Interviewer: The target is the iron transporter FeoA from Bacillota: MENTDAVVQNNSHVSDCHRPTQASSCSQQLPLSMVHAGERVRVKCVCGKDETRRFLSNLGFVENAEIAVITEMNGNVIVNIKGTRLAVSKVMARRVMTF

The starting antibody Fv, with heavy (H:) and light (L:) chains each numbered sequentially, is: VH: QVQLVQSGAEVKKPGASVKVSCKASGYDITKVHTNWMRQAPGQGLEWMGWIYLGEDKITYADKFQGRVTFTLDTSISTAYMELSRLRSDDTAVYYCARAILKTANSPLSKWGQGTLVTVSS VL: DVVMTQSPLSLPVTLGQPASISCRSSQSLLASNGYTLLHWYLQKPGQSPQLLIYLASNRKWGVPDRFSGSGSGTDFTLKISRVEAEDVGVYYCMQSIQDPFTFGQGTKLEIK

Modelled complex:
Amino acid sequence: MENTDAVVQNNSHVSDCHRPTQASSCSQQLPLSMVHAGERVRVKCVCGKDETRRFLSNLGFVENAEIAVITEMNGNVIVNIKGTRLAVSKVMARRVMTF
Amino acid sequence: QVQLVQSGAEVKKPGASVKVSCKASGYDITKVHTNWMRQAPGQGLEWMGWIYLGEDKITYADKFQGRVTFTLDTSISTAYMELSRLRSDDTAVYYCARAILKTANSPLSKWGQGTLVTVSS
Amino acid sequence: DVVMTQSPLSLPVTLGQPASISCRSSQSLLASNGYTLLHWYLQKPGQSPQLLIYLASNRKWGVPDRFSGSGSGTDFTLKISRVEAEDVGVYYCMQSIQDPFTFGQGTKLEIK
């Protein structure tokens, strides 16, 4: 198990991740889990206001960061972000909104 | 690198069949919807349907139902489209394309180079 | 079938000037899950189509930011802020809300 110390997210970071709405262009936000391997997208935001959000932000999941979706393995999405190959669980991938 | 490479141009007589191949590389073809389209000379694009092994499902546009068959050969990562009982108005460039999103309603991110099928007597 | 109507069908443009292409659908393209299932493709001369914009306004990775998509419901617009020579080709809108997926007639963009 990775020792990823739960970093307390006491910063004033307030990310406004939206679920799609019926009549809004904001409806184009897509969870990373919805994108096929072999595609490239950009980070819009990371949902939630907890240690997991700060953890993902420190790994490079920040607005406009480019993500290359490499492959899927055992329920994980393998991505390349900022030159680093990472395994992102399905649960975490649902929290990364992309466009 | 995701790539779709299609078989070469074909000339057929009316009444024959044609089978166009679409070799996928850089991804697992069984996990992604593969769509087929065609474009008659000087005309727009026409969707023919898709195949997706994840749900063991195939959809044909009604216009082609009964004449078209989609198959996959997963051992060589290749999709096939076979169109039977060819007519002169089946002359077109045929395209395969893959989905970008994990849904049947996905836009199509990568297209093959196209295969010209000419049907003439 | 959902009918997709593009206008204009022919669009001559001076280099460096803006261009705008309209696409209208015979029914709403807003799905129950909130996604608008309208997409734009460019087919350059002698090439296969390439995806430009998906879900009405999402620019595909690698597409220049002079391209933008907007609209909702049944009315959609593709805009090019400053046309470049490489933008020449036929632009198609496509709906994927229901079978059969259908394309507009195409808009041929030319440099005059």

Designer: All structures and binding effects here are model predictions, so experiments might show something different.

Interviewer: Would L:Gly34Gln, in CDR-L1, help or hurt the interaction?

Designer: Neither, really, according to the prediction. Glycine has no steady contact with the target, and the longer glutamine only grazes target Gln28. The starting design remains the parent, the best design so far and the one each mutation is made on.

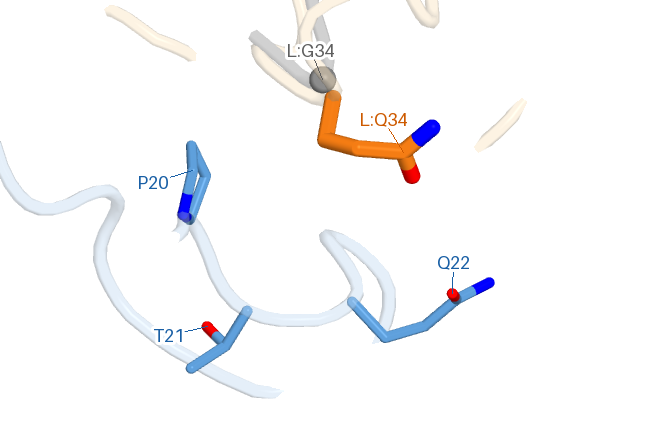
L:Gly34Gln near target Pro20, Thr21 and Gln22, with the old residue gray, the new one orange and target residues blue. Each close-up shows one of several predicted models, with close polar atoms joined by dashes; the description keeps to bonds found in a majority of the models.

Interviewer: If the L:Trp61Glu variant were made, would it lose grip on the target?

Designer: Yes, its predicted grip loosens. This CDR-L2 tryptophan rests against target Arg40 and Glu66. Glutamate keeps the first contact and forms a salt bridge with target Arg42, but puts its negative charge near Glu66. Repulsion and the missing ring may outweigh that bridge. L:Leu55 also loses contact with target Leu30, and L:Asn58 its hydrogen bond to the target Gln28 backbone.

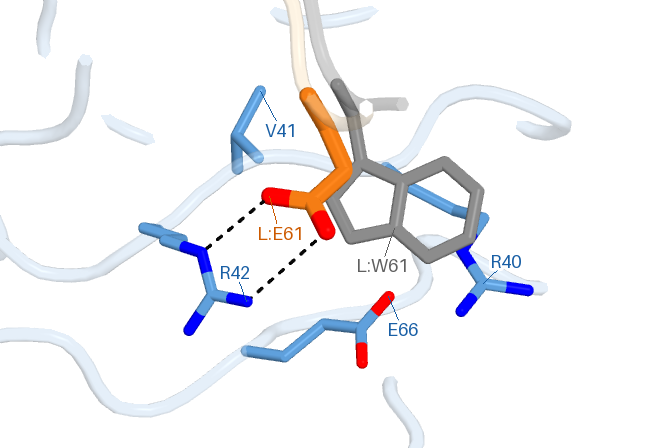
L:Trp61Glu with target Arg40, Val41, Arg42 and Glu66.

Interviewer: Is binding lost with L:Lys60Arg, next door?

Designer: No, it's preserved in the model. Both side chains form a salt bridge with target Glu39, so either positive group seems to serve. The parent keeps lysine.

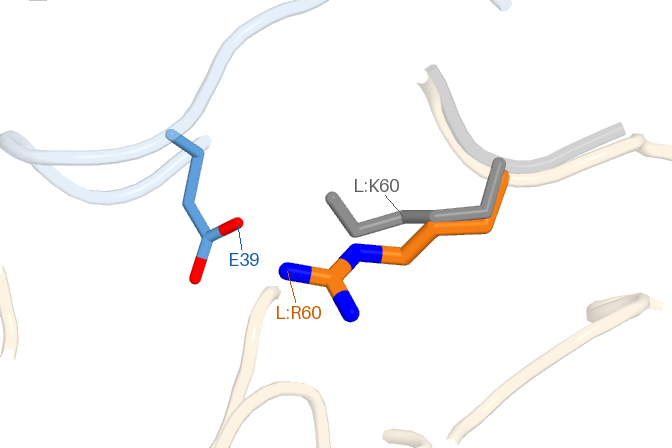
L:Lys60Arg beside target Glu39.

Interviewer: In the model, does H:Arg98Ile tighten or loosen the complex?

Designer: It loosens it greatly. This CDR-H3 arginine makes a salt bridge with target Glu39 and a hydrogen bond to the backbone of target Ala37. Nonpolar isoleucine can make neither. New contacts elsewhere, H:Lys102 with target Val35 and L:Trp61 with target Val41, apparently cannot compensate.

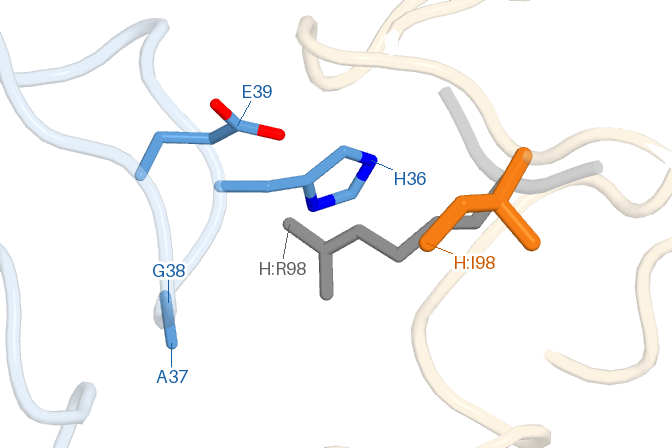
H:Arg98Ile with target His36, Ala37, Gly38 and Glu39.

Interviewer: Would H:Ser109Thr, also in CDR-H3, help or hurt?

Designer: Neither, in predicted binding. Threonine retains the hydroxyl and the hydrogen bond to target Glu39. It also sits more snugly against that residue, without evident benefit, so serine stays.

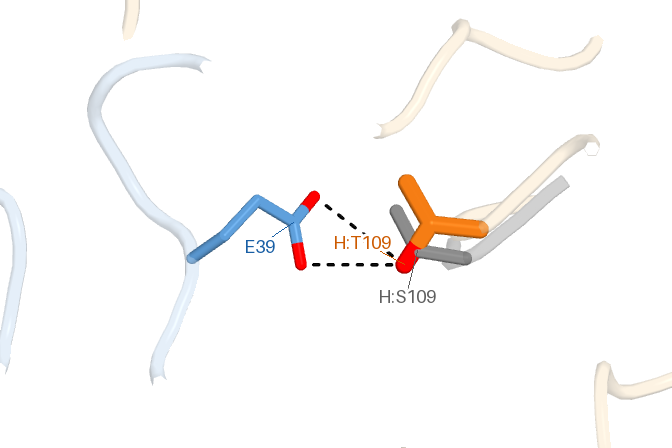
H:Ser109Thr beside target Glu39.

Interviewer: Would an L:Trp61Gln variant lose grip?

Designer: Yes, its grip is expected to loosen. Glutamine still touches target Arg40 but gives up target Glu66. Since a neutral replacement also does worse, repulsion is unlikely to be the whole story at this position. The broad tryptophan ring probably matters in itself.

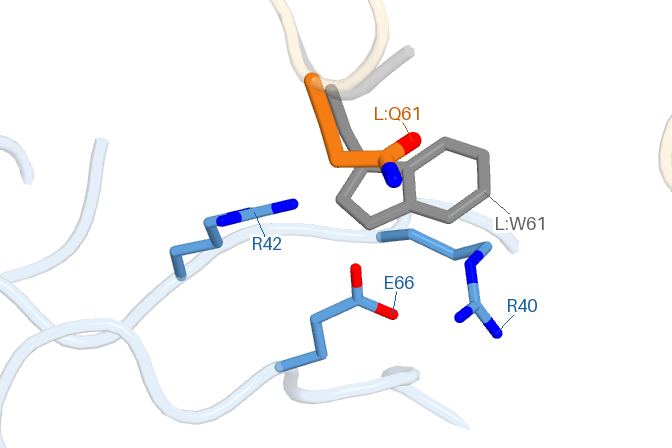
L:Trp61Gln with target Arg40, Arg42 and Glu66.

Interviewer: Is binding lost with L:Tyr35Ser, in CDR-L1?

Designer: Yes, predicted binding declines. Tyrosine lies against target Leu30 and hydrogen-bonds to the backbone of target Gln29. Serine only brushes Gln29 and seems too short for either job. The contacts of L:Leu55 with target Leu30 and L:Asn58 with target Gln28 also disappear.

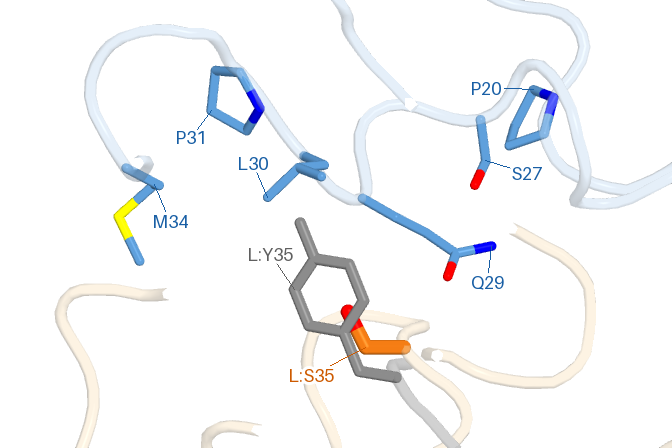
L:Tyr35Ser near target Gln29, Leu30, Pro31 and Met34.

Interviewer: Does L:Ala31Gly tighten or loosen the complex?

Designer: Neither; the modelled complex holds about as well as the parent's. This CDR-L1 position has no steady target contact with or without its methyl group, and alanine stays.

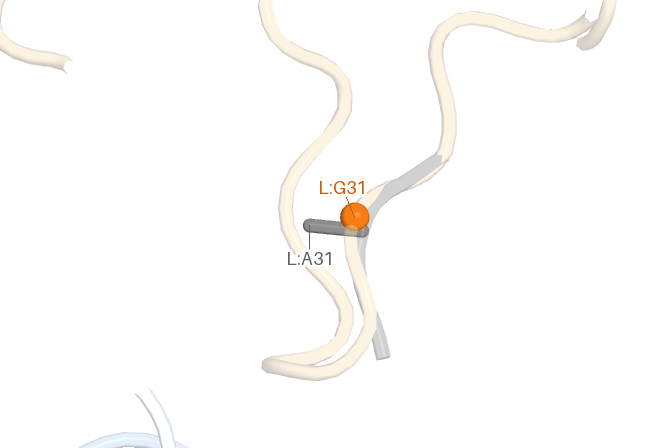
L:Ala31Gly, with the old binder laid onto the new pose and no target residue near enough to draw.

Interviewer: Would L:Tyr35Thr help or hurt?

Designer: Hurt, the model predicts. Threonine keeps neither tyrosine's contact with target Leu30 nor its bond to target Gln29, and L:Asn58 again lets go of target Gln28. A hydroxyl on a short side chain appears to be no substitute for tyrosine.

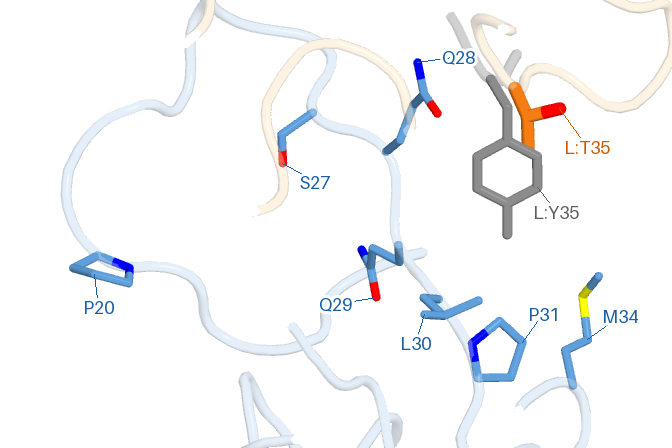
L:Tyr35Thr near target Gln28, Gln29, Leu30 and Met34.

Interviewer: If H:Tyr27Phe were made, would the antibody lose grip?

Designer: No, its computed grip stays about the same. This CDR-H1 tyrosine only skims target Ala37, and phenylalanine has no lasting target contact. H:Leu101 picks up a contact with target Met34, but the round leaves the parent unchanged.

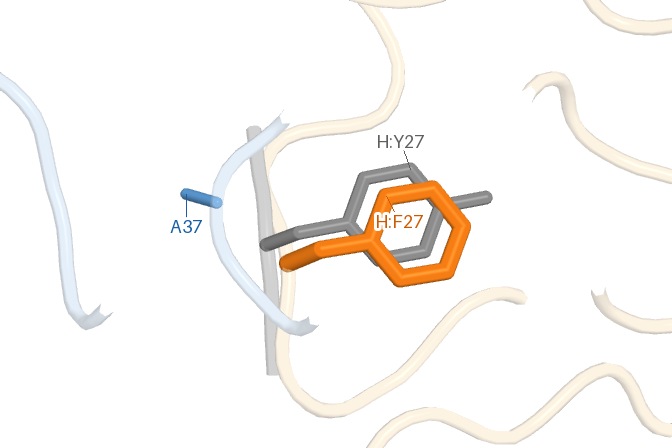
H:Tyr27Phe near target Ala37.

Interviewer: Is binding lost with L:Tyr35Phe?

Designer: No, the prediction is a gain, and this becomes the parent. Without the hydroxyl, the bond to target Gln29 goes, but the ring now lies against both target Leu30 and Met34. Taken with serine and threonine, that suggests these hydrophobic residues favor a nonpolar ring. The L:Leu55 contact and L:Asn58 hydrogen bond vanish here too, so their loss alone is unlikely to explain the earlier declines.

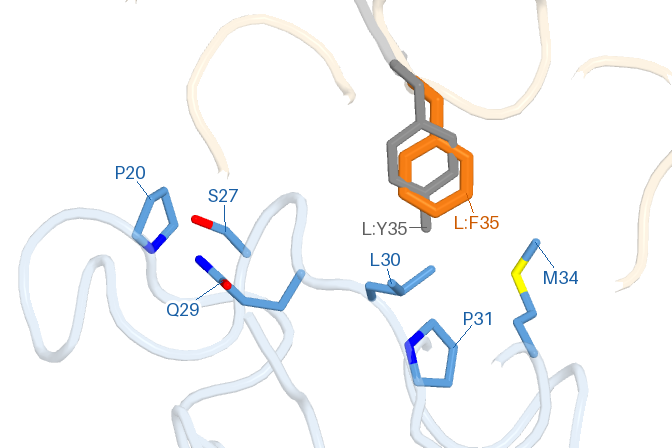
L:Tyr35Phe near target Gln29, Leu30, Pro31 and Met34.

Interviewer: On that new parent, does H:Arg98Ser tighten or loosen the modelled complex?

Designer: It loosens it sharply. Serine loses the salt bridge and packing with target Glu39, along with the bond to the target Ala37 backbone. Polar and nonpolar replacements both fare badly, which points to arginine's reach and charge.

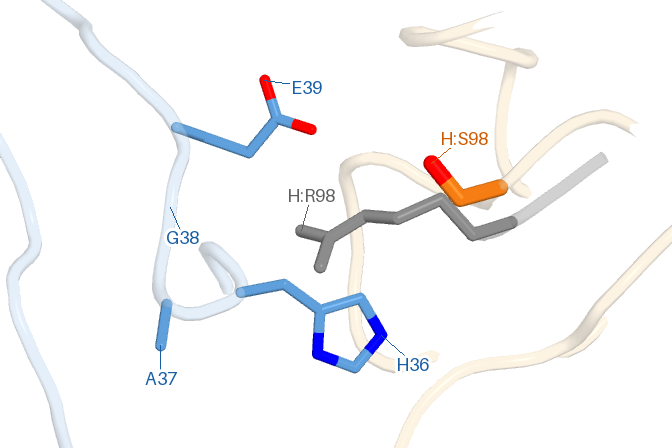
H:Arg98Ser with target His36, Ala37, Gly38 and Glu39.

Interviewer: Would the framework mutation L:Tyr54Trp help or hurt?

Designer: It's predicted to hurt. Tryptophan keeps tyrosine's contact with target Leu30 and adds target Val41, so the contacts don't explain the decline. The larger ring may fit awkwardly, but that is a guess.

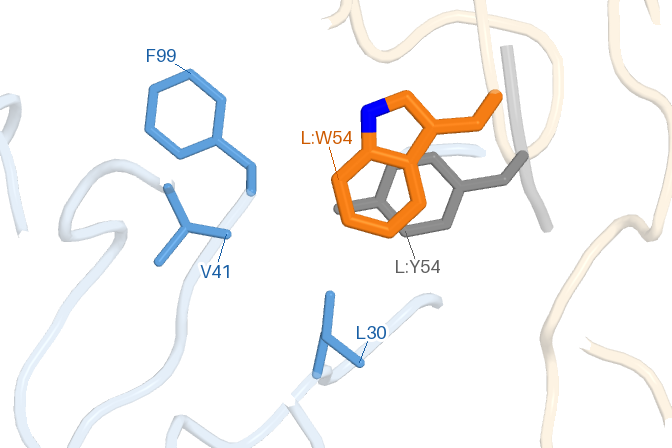
L:Tyr54Trp with target Leu30, Val41 and Phe99.

Interviewer: Would an H:Ser109Lys variant lose grip?

Designer: Yes, its predicted grip is far weaker. Serine hydrogen-bonds to target Glu39, whereas the lysine variant has no reliable modelled pose from which to read contacts. Although its charge complements glutamate, lysine may be too long for a site that accepts serine and threonine.

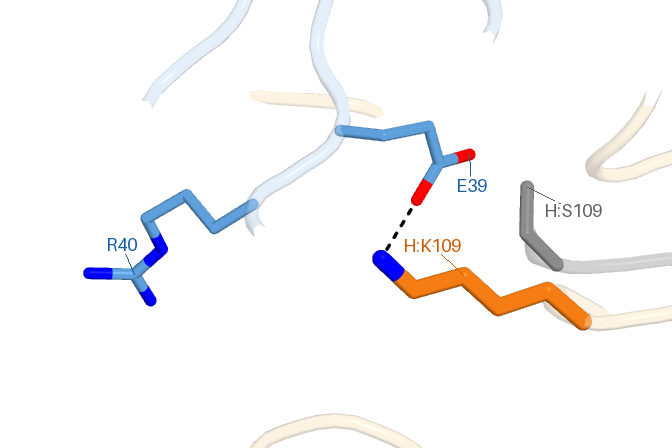
H:Ser109Lys with target Glu39 and Arg40.

Interviewer: Is binding lost with H:Ala99Ile, in CDR-H3?

Designer: No, predicted binding is preserved. Alanine lightly touches target His36 and Glu39. Isoleucine settles against His36, but the backbone of H:Leu101 loses its hydrogen bond to that same residue. The two effects may cancel, and the parent keeps alanine.

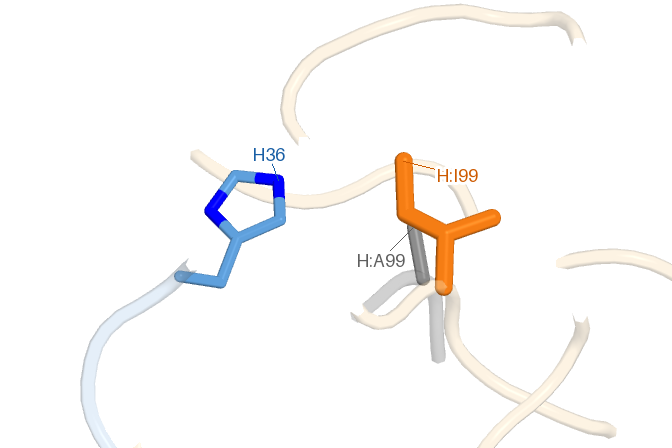
H:Ala99Ile beside target His36.

Interviewer: In the model, does L:Asn58Arg tighten or loosen the complex?

Designer: It tightens it. In the parent, this CDR-L2 asparagine only grazes target Leu30 and Phe99. Arginine lies along Leu30 and hydrogen-bonds to the backbone of target Thr98, so its longer reach probably helps. Meanwhile L:Trp61 gains contact with target Val41, and L:Tyr54 loses target Leu30. The mutation joins L:Tyr35Phe in the parent.

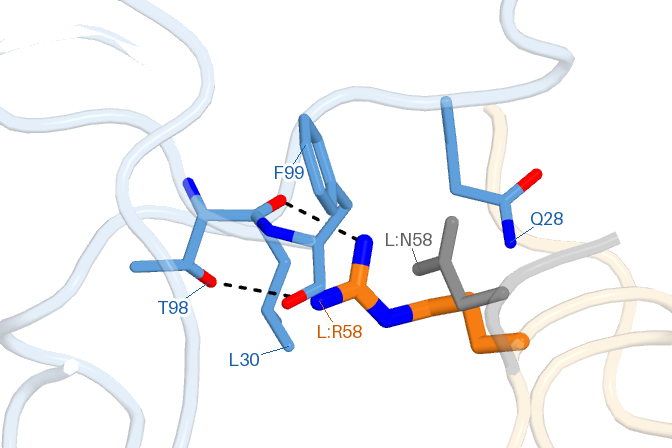
L:Asn58Arg with target Gln28, Leu30, Thr98 and Phe99.

Interviewer: Would H:Thr103Met, in CDR-H3, help or hurt?

Designer: Help, by the prediction, and it is carried forward. Threonine rests against target Met34, while methionine only brushes it, and L:Phe35 loses a contact with target Gln29. These contacts don't account for the improvement.

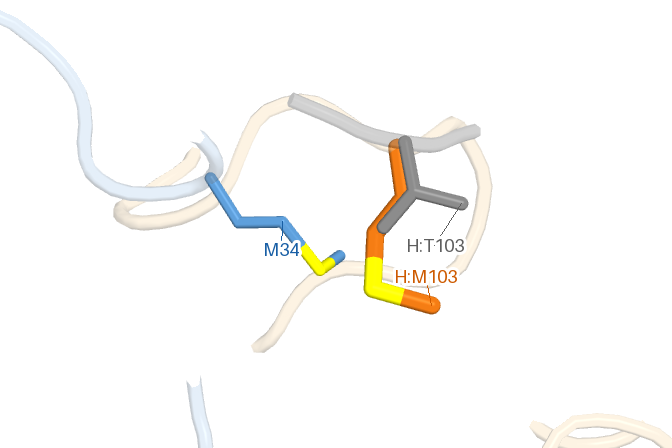
H:Thr103Met beside target Met34.

Interviewer: Which design comes out best overall?

Designer: The one combining L:Tyr35Phe, L:Asn58Arg and H:Thr103Met. It is predicted to be far better than the start, with a confidently modelled interface. In it, L:Arg58 still lies against target Leu30, though the bond to target Thr98 no longer appears. Its sequence is: VH: QVQLVQSGAEVKKPGASVKVSCKASGYDITKVHTNWMRQAPGQGLEWMGWIYLGEDKITYADKFQGRVTFTLDTSISTAYMELSRLRSDDTAVYYCARAILKMANSPLSKWGQGTLVTVSS VL: DVVMTQSPLSLPVTLGQPASISCRSSQSLLASNGFTLLHWYLQKPGQSPQLLIYLASRRKWGVPDRFSGSGSGTDFTLKISRVEAEDVGVYYCMQSIQDPFTFGQGTKLEIK

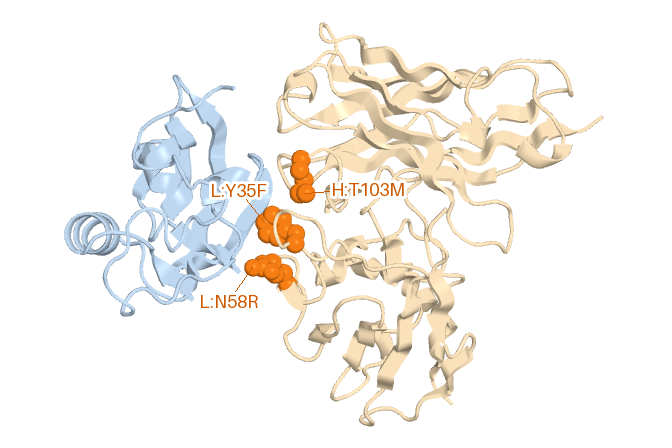
The whole final complex, with the target pale blue, the binder pale orange and the side chains that differ from the start as orange spheres.

Interviewer: What does this target want from a binder?

Designer: The predictions favor positive charge and hydrogen bonds around target Glu39: arginine at H:98, lysine or arginine at L:60, and a small hydroxyl side chain at H:109. Alongside them, H:Ile100, H:Leu101 and H:Lys102 hold the target's Ser33 to His36 stretch through hydrogen bonds involving the backbone, and H:Lys102 pairs with target Glu72, though no round tests those three positions.

Around target Leu30 and Met34, the predictions favor phenylalanine at L:35 and a long arginine at L:58, plus methionine at H:103 for reasons that remain unclear. Over target Arg40 and Glu66, they favor the broad tryptophan ring at L:61.

They argue against removing H:Arg98, replacing the rings at L:35 or L:61 with smaller polar side chains, and introducing lysine at H:109 or tryptophan at L:54. An extra contact or a complementary charge does not by itself improve predicted binding.